# Mutating a minibinder against holo-[acyl-carrier-protein] synthase

The target is holo-[acyl-carrier-protein] synthase from Myxococcia.

Target sequence: MRGIGTDIVDVRRLSRSMRRQASFVEMVFSENERRFCDAQPRPDRHYAARFAAKEAFLKALGMGVFGGVALREIEVVREPGGASLLRLGPTAAAALRQAGGDHPLLSLSHQREMALAFVVVP

Starting binder: MTYKERVINMYVRMFIDNYQEAKKQGFSKAELKQVKKNNRAELVARQIALTKAEQKRTLAVLDKN

In silico complex, binder last:
Amino acid sequence: MRGIGTDIVDVRRLSRSMRRQASFVEMVFSENERRFCDAQPRPDRHYAARFAAKEAFLKALGMGVFGGVALREIEVVREPGGASLLRLGPTAAAALRQAGGDHPLLSLSHQREMALAFVVVP
Amino acid sequence: MTYKERVINMYVRMFIDNYQEAKKQGFSKAELKQVKKNNRAELVARQIALTKAEQKRTLAVLDKN
């Protein structure tokens, strides 16, 4: 099965939610994602892009965020050359397989205080 | 509390916080009504895997701020 998903996240809005909800970051982001984002000059921009990527992936599968896939399992990995890829944990990989999809493709973009993610599931 | 319930609560709090921030910034009554309308639409779009009872409870919490 195939799909396309996109999502746009307001960086400032996400930053506020991360500050005001004690468990937000732990629930949404993997340890690897947290280490990467926290090491960046503007961590909030990178967190927002990863949040958008997770939402875009679920949209590409036609799923809502409440379907039981752990958000931290939809992991954005930065390659040494600067490319961003999706790595899927067990529940996310099962959801992809159930949808009949192939390895997802990810593109990230940012302008001002907005982060965008685009996911294709071939 | 289950992971699903935690995620639901997380999103509801995000939307309530968005409304409260707009109110704090002095948005007009009409603008605040639009923010609530947008928040409700965003939540509905994300509810594909919720039962009708869960959807109703979640929307009720959001509508009350």

All structures and effects here are computed, not measured, with each predicted complex scored at its interface.

## The two helices, facing target Phe66 and Phe24

The first design makes the mutation Leu43Tyr in the binder's second helix, where the leucine rests against target Phe66. It is inferior by the score to the starting binder, which remains the parent sequence. The prediction gives no reliable placement for the tyrosine, though a rigid ring with a polar tip may fit this spot less well than leucine.

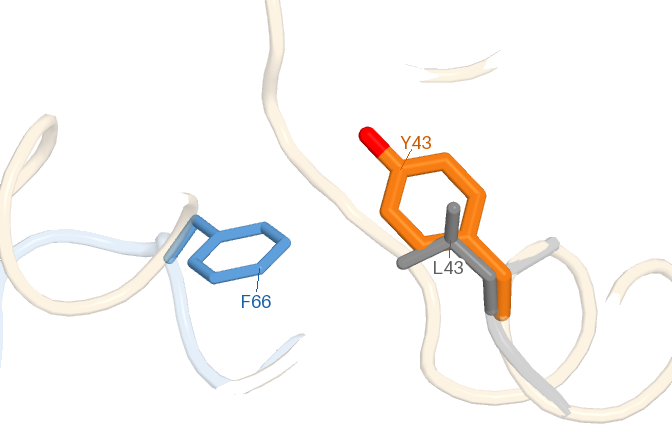
Binder mutation Leu43Tyr beside target Phe66, with the old side chain in gray, the new one in orange and the target in blue. These views use one predicted model apiece and draw its polar contacts as dashes; the text goes by what most predictions agree on, which may be fewer bonds.

Met10Arg changes a first-helix residue that lies against target Phe24, Met27 and Val28 and hydrogen-bonds through its backbone to target Gln21. By the score, this design is far inferior. Its binding geometry is uncertain, but the likely problem is the cost of pushing a charge into a hydrophobic patch.

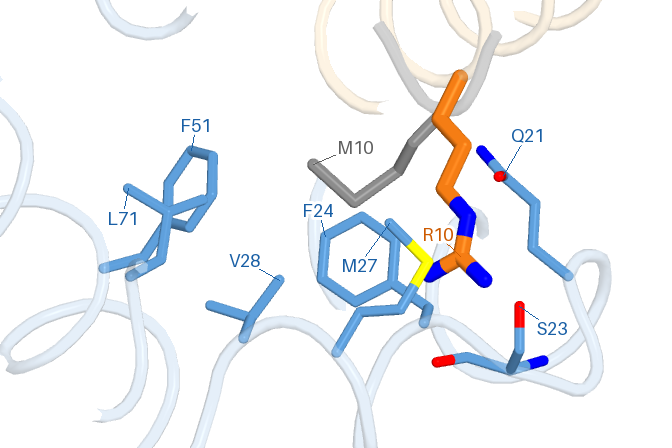
Met10Arg laid onto the parent's pose, with target Gln21, Phe24, Met27 and Val28 among the residues drawn.

One turn along, binder Met14 touches target Phe24 and Phe51, and the next design tries Met14Phe. The score puts it far below the parent sequence, and no dependable pose emerges. Hydrophobicity alone seems insufficient here, perhaps because a stiff ring cannot bend into the space as methionine can.

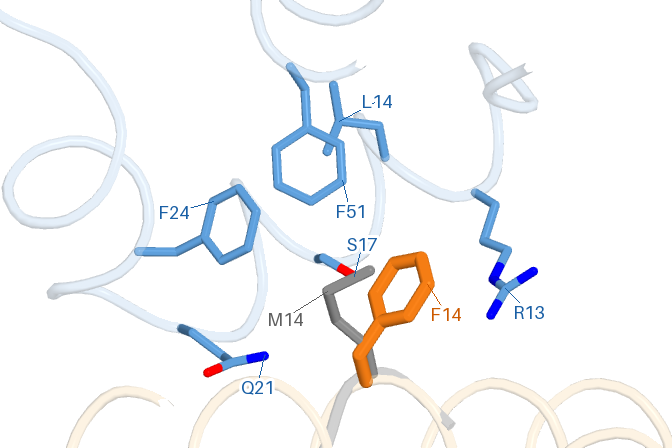
Met14Phe with surrounding target residues, including Arg13, Ser17, Phe24 and Phe51.

## The target's arginine-rich helix and the neighboring hydrophobic patch

Lys24Gln removes a positive charge on the first helix that sits close to another, target Arg20. The design is level with the parent sequence by the score and is not kept. The glutamine escapes the repulsion but finds no lasting partner, which suggests that the two flexible charges cost little to begin with.

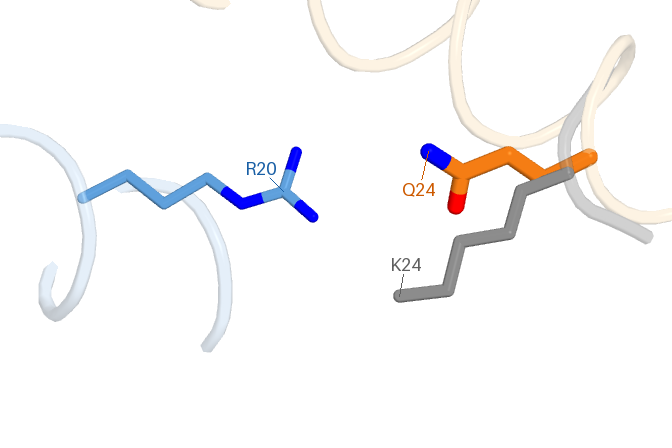
Lys24Gln shown with target Arg20.

Asn18Glu alters a first-helix residue that leans on target Arg13. This design is superior by the score and becomes the parent sequence. Glu18 keeps the packing and adds a salt bridge to that arginine, so charge pairing is the probable benefit. Elsewhere, binder Met14 loses contact with target Phe51, and binder Arg46 is no longer close to the like charge of target Lys59.

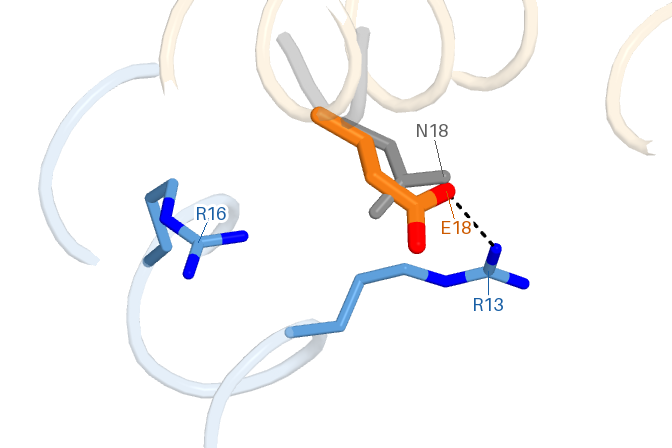
Asn18Glu alongside target Arg13 and Arg16.

Val7Ala trims a first-helix side chain that touches target Phe66. The score is essentially unchanged, so valine stays. Alanine still reaches Phe66, while binder Tyr3 gains contact with target Met27 and binder Arg46 comes off Phe66. Valine's extra methyl groups apparently contribute little.

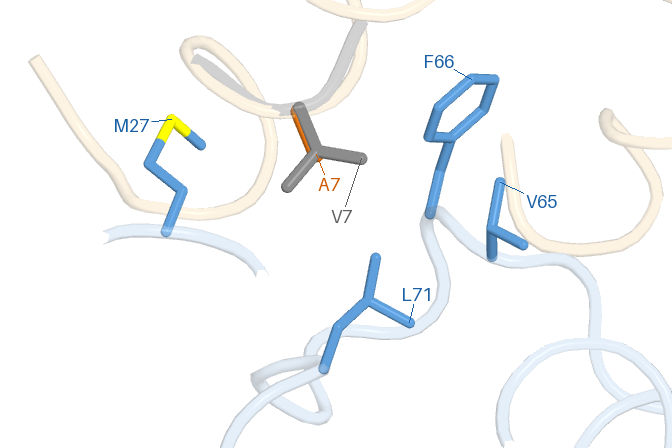
Val7Ala among target Met27, Val65, Phe66 and Leu71.

On the second helix, Asn39Tyr replaces a residue that only grazes target Arg13. The result is inferior by the score. The tyrosine makes no consistent contact, and although binder Tyr3, Met14 and Gln47 pick up interactions, binder Glu18 stops packing against target Arg13 and binder Leu43 leaves target Phe66. The larger residue may unsettle its neighbors while adding nothing itself.

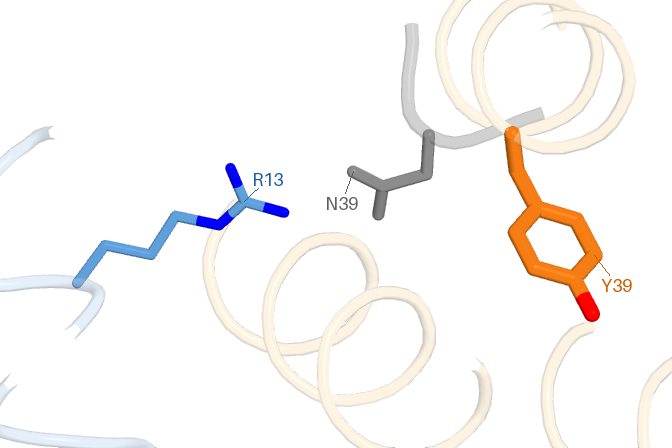
Asn39Tyr shown with target Arg13.

Glu18Trp puts a large aromatic in place of the glutamate that packs and forms a salt bridge with target Arg13. It proves far inferior by the score, and the binder cannot be placed with confidence. Tryptophan can stack on arginine in principle, but the asparagine, glutamate and tryptophan results together suggest that this site prefers negative charge to bulk.

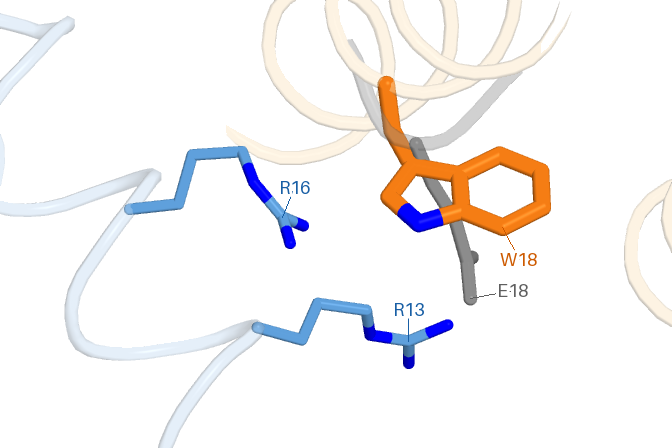
Glu18Trp superimposed on the parent's pose, with target Arg13 and Arg16.

## Helix contacts around target Glu55, Phe24 and Phe66

Binder Arg46, in the second helix, forms a salt bridge with target Glu55 and lies along target Val65 and Phe66. Mutating it, Arg46Ile, gives a design that is inferior by the score. The new contacts are unresolved. Arginine presumably does two jobs, pairing its tip with the acid and packing its long stem, and isoleucine could at most do the second.

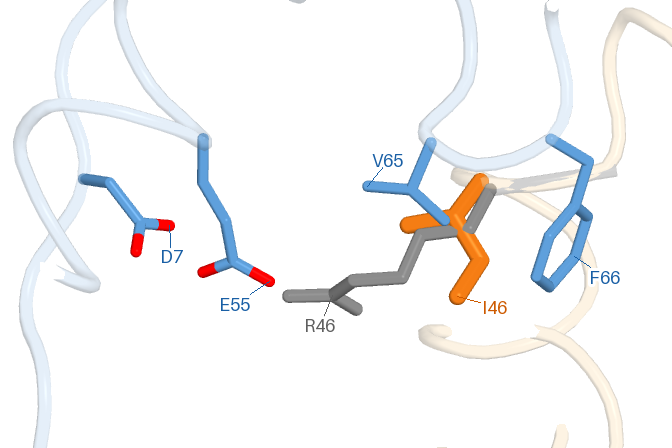
Arg46Ile with target Asp7, Glu55, Val65 and Phe66.

Met14Val shortens a side chain that, in the current parent sequence, touches target Arg13, Ser17 and Phe24. The score rates it inferior, and the model offers no trustworthy arrangement. With phenylalanine also losing, methionine's length and flexibility look important; valine is, in addition, a poorer helix former.

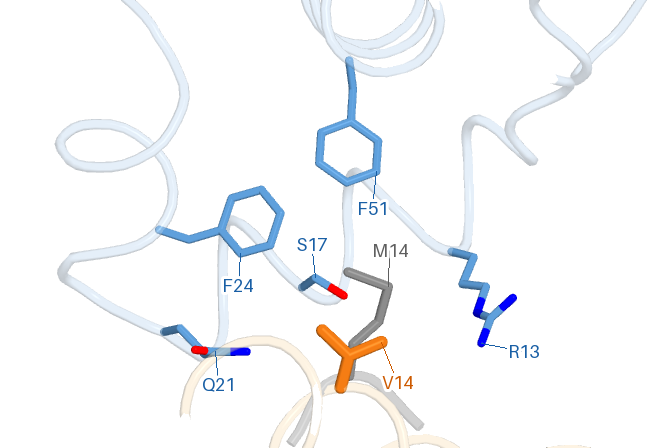
Met14Val amid target Arg13, Ser17, Gln21, Phe24 and Phe51.

Leu43Thr places a small polar residue where the binder's leucine meets target Phe66. This design is inferior by the score, with a pose too uncertain to read contacts from. Threonine and tyrosine differ greatly in size, so the position plausibly wants a nonpolar side chain of about leucine's shape.

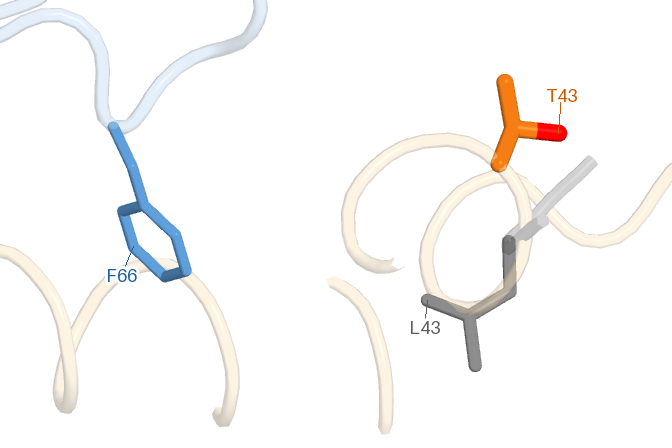
Leu43Thr next to target Phe66.

## The target's glycine-rich loop and the interface edges

Near the start of the first helix, Lys4Ile changes a residue that just brushes target Phe66. By the score it is inferior to the parent sequence. The isoleucine gains packing against target Gly68, so the contacts do not explain the drop.

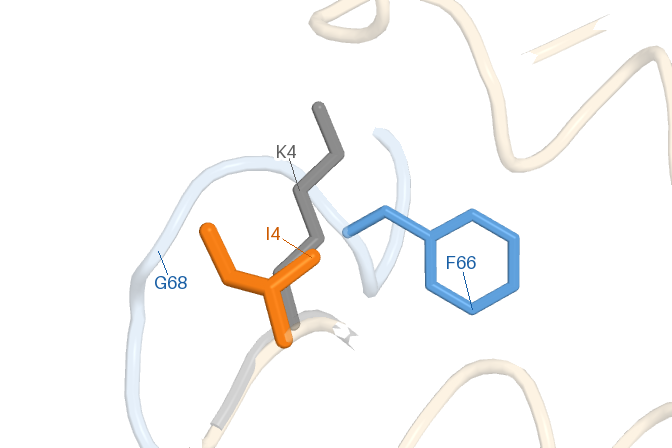
Lys4Ile with target Phe66 and Gly68.

Ile48Val shortens a binder loop residue in only marginal contact with target Gly62, Met63 and Gly64. The two sequences are comparable by the score, and isoleucine is retained. Valine still skims Gly62 and Gly64, and such a loose contact is probably insensitive to one carbon.

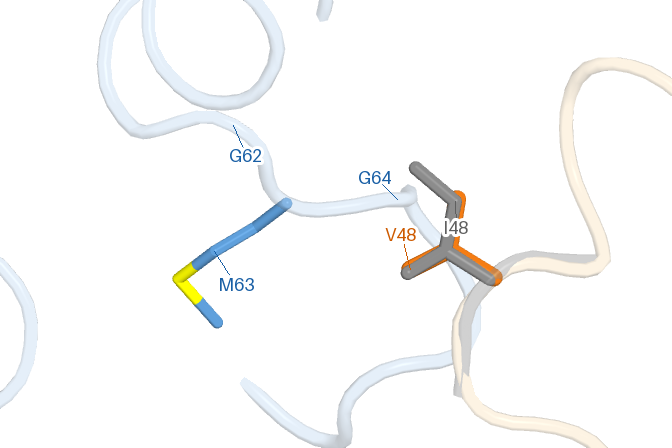
Ile48Val beside target Gly62, Met63 and Gly64.

The binder has its own Arg13, on the first helix, which rests on target Gln21. The mutation Arg13Tyr comes out inferior by the score. Tyrosine keeps that contact, and salt bridges appear from binder Asp17 to target Arg16 and from binder Arg46 to target Asp7. However, binder Tyr11 loses target Phe66, and binder Glu42 loses its salt bridge to target Arg13. These indirect losses may outweigh the gains.

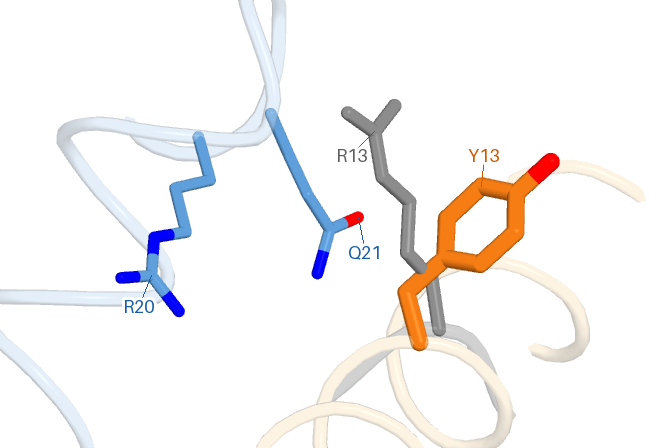
Binder mutation Arg13Tyr with target Arg20 and Gln21.

Lys4Trp puts a broad ring in place of the binder lysine at the fringe of target Phe66. The design is inferior by the score, even though tryptophan packs against target Phe66 and Gly68 and other contacts form elsewhere. The bridge from binder Glu42 to target Arg13 disappears, but that cannot account for the isoleucine result. Both mutations remove lysine's charge, which may matter in a way the contacts do not show.

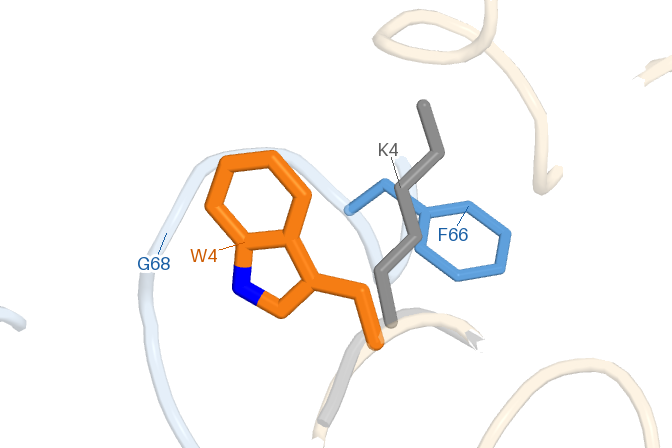
Lys4Trp alongside target Phe66 and Gly68.

Asn39Met introduces a flexible hydrophobic chain where the binder's asparagine lightly touches target Arg13. The score marks it inferior. Methionine finds no stable partner, and binder Arg46 loses its packing on target Phe66. Taken with the tyrosine result, this suggests that a small polar residue better suits the arginine's surroundings.

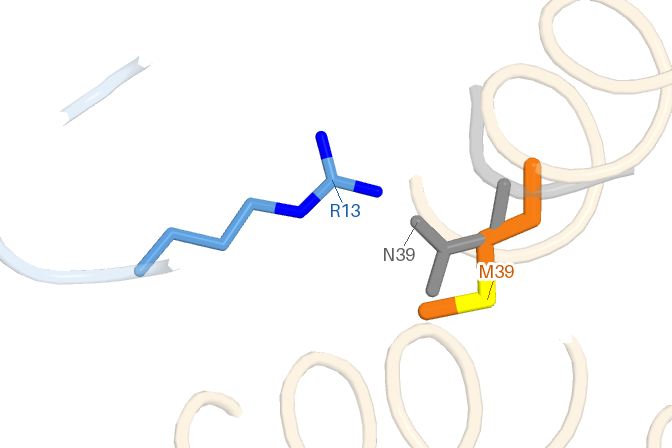
Asn39Met shown with target Arg13.

## Around target Met27, Gln21 and the loop backbone

Val7Met lengthens the first-helix residue that contacts target Phe66. It is superior by the score and is carried forward with Glu18 in the new parent sequence. Met7 keeps Phe66 and also reaches target Met27 and Leu71, although binder Met14 loses target Phe24. Reach is the likely explanation, and it fits the neutral alanine result: in this background, neither shorter residue spans the patch.

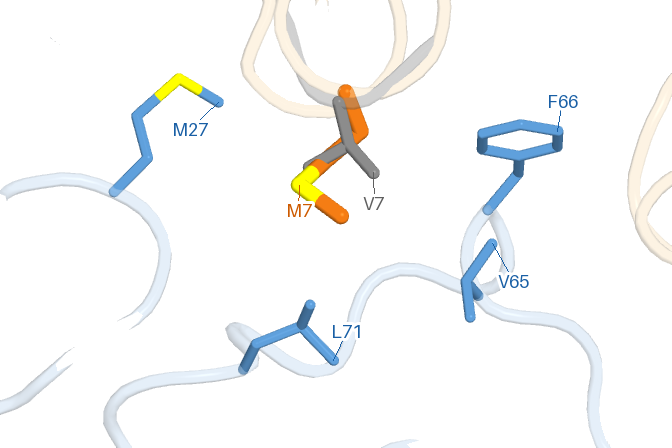
Val7Met among target Met27, Val65, Phe66 and Leu71.

Arg13Tyr is then tried with Met7 present, the binder's arginine still lying against target Gln21. Once again the design is inferior by the score. The tyrosine now hardly reaches Gln21, and binder Met14 shifts from target Arg13 to target Phe24 and Phe51. The salt bridge between binder Glu42 and target Arg13 is lost in both backgrounds, making it a reasonable suspect.

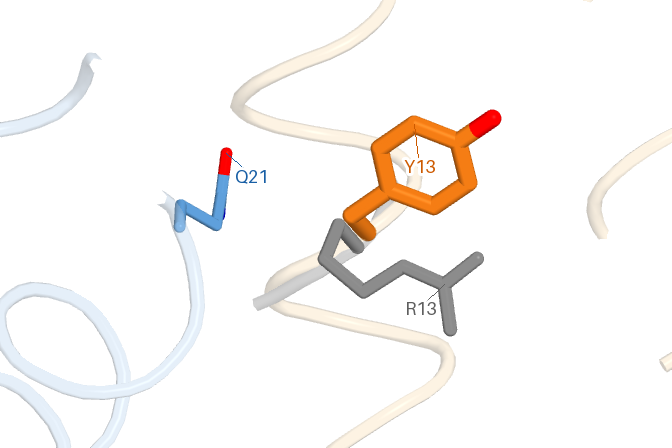
Arg13Tyr in the Met7 binder, with target Gln21.

Ala49Asp adds a carboxylate to the binder's loop, where alanine makes only glancing contact with target Phe66 and Gly67. This design is far superior by the score and becomes the parent sequence. Asp49 nestles against target Gly64, Phe66 and Gly67 and hydrogen-bonds to their backbone. Glycine-rich loops often expose backbone NH groups that can cradle an anion, which probably explains why a short acid suits this uncharged stretch.

Other contacts shift too. Binder Met10 gains packing on target Met27, binder Arg13 hydrogen-bonds to the backbone of target Arg20, and binder Arg46 pairs with target Asp7, while binder Met14 leaves target Ser17.

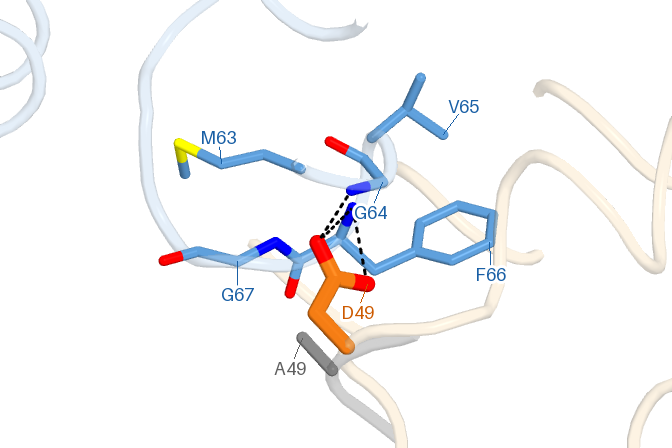
Ala49Asp with target Met63, Gly64, Val65, Phe66 and Gly67.

## The whole interface

The best design overall carries Val7Met, Asn18Glu and Ala49Asp. It is far superior to the starting binder by the score, and its interface is predicted with confidence.

Final binder: MTYKERMINMYVRMFIDEYQEAKKQGFSKAELKQVKKNNRAELVARQIDLTKAEQKRTLAVLDKN

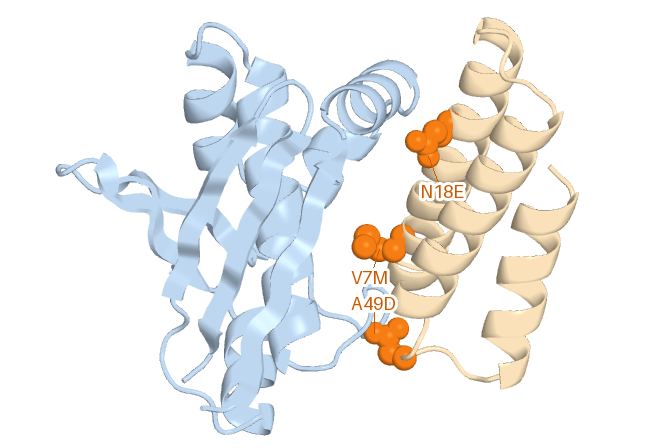
The final complex, with the target in pale blue, the binder in pale orange and the side chains that differ from the start as orange spheres.

The predictions favor a hydrophobic center flanked by well-placed charges. Long, flexible nonpolar residues at binder positions 7 and 10 cover target Phe24, Met27, Val28, Phe66 and Leu71. Methionine is preferred at binder position 14, and leucine at 43 against target Phe66. Binder Tyr11 also packs in the center and hydrogen-bonds to target Glu55, though no mutation tests its importance.

Around that center, the predictions favor aspartate at binder position 49 for the backbone of the target's glycine-rich loop, glutamate at 18 for target Arg13, and arginine at 46 for target Asp7 and Glu55. Binder Asn39 and Glu42 also engage target Arg13 in the final model, through a hydrogen bond and a salt bridge respectively.

The binder changes to avoid, by these predictions, are a positive charge at 10, a ring or a short branched residue at 14, a bulky aromatic at 18, tyrosine or threonine at 43, and loss of the charge at 46. Hydrophobic or aromatic replacements for the polar edge residues at 4, 13 and 39 are also disfavored, even when they add contacts.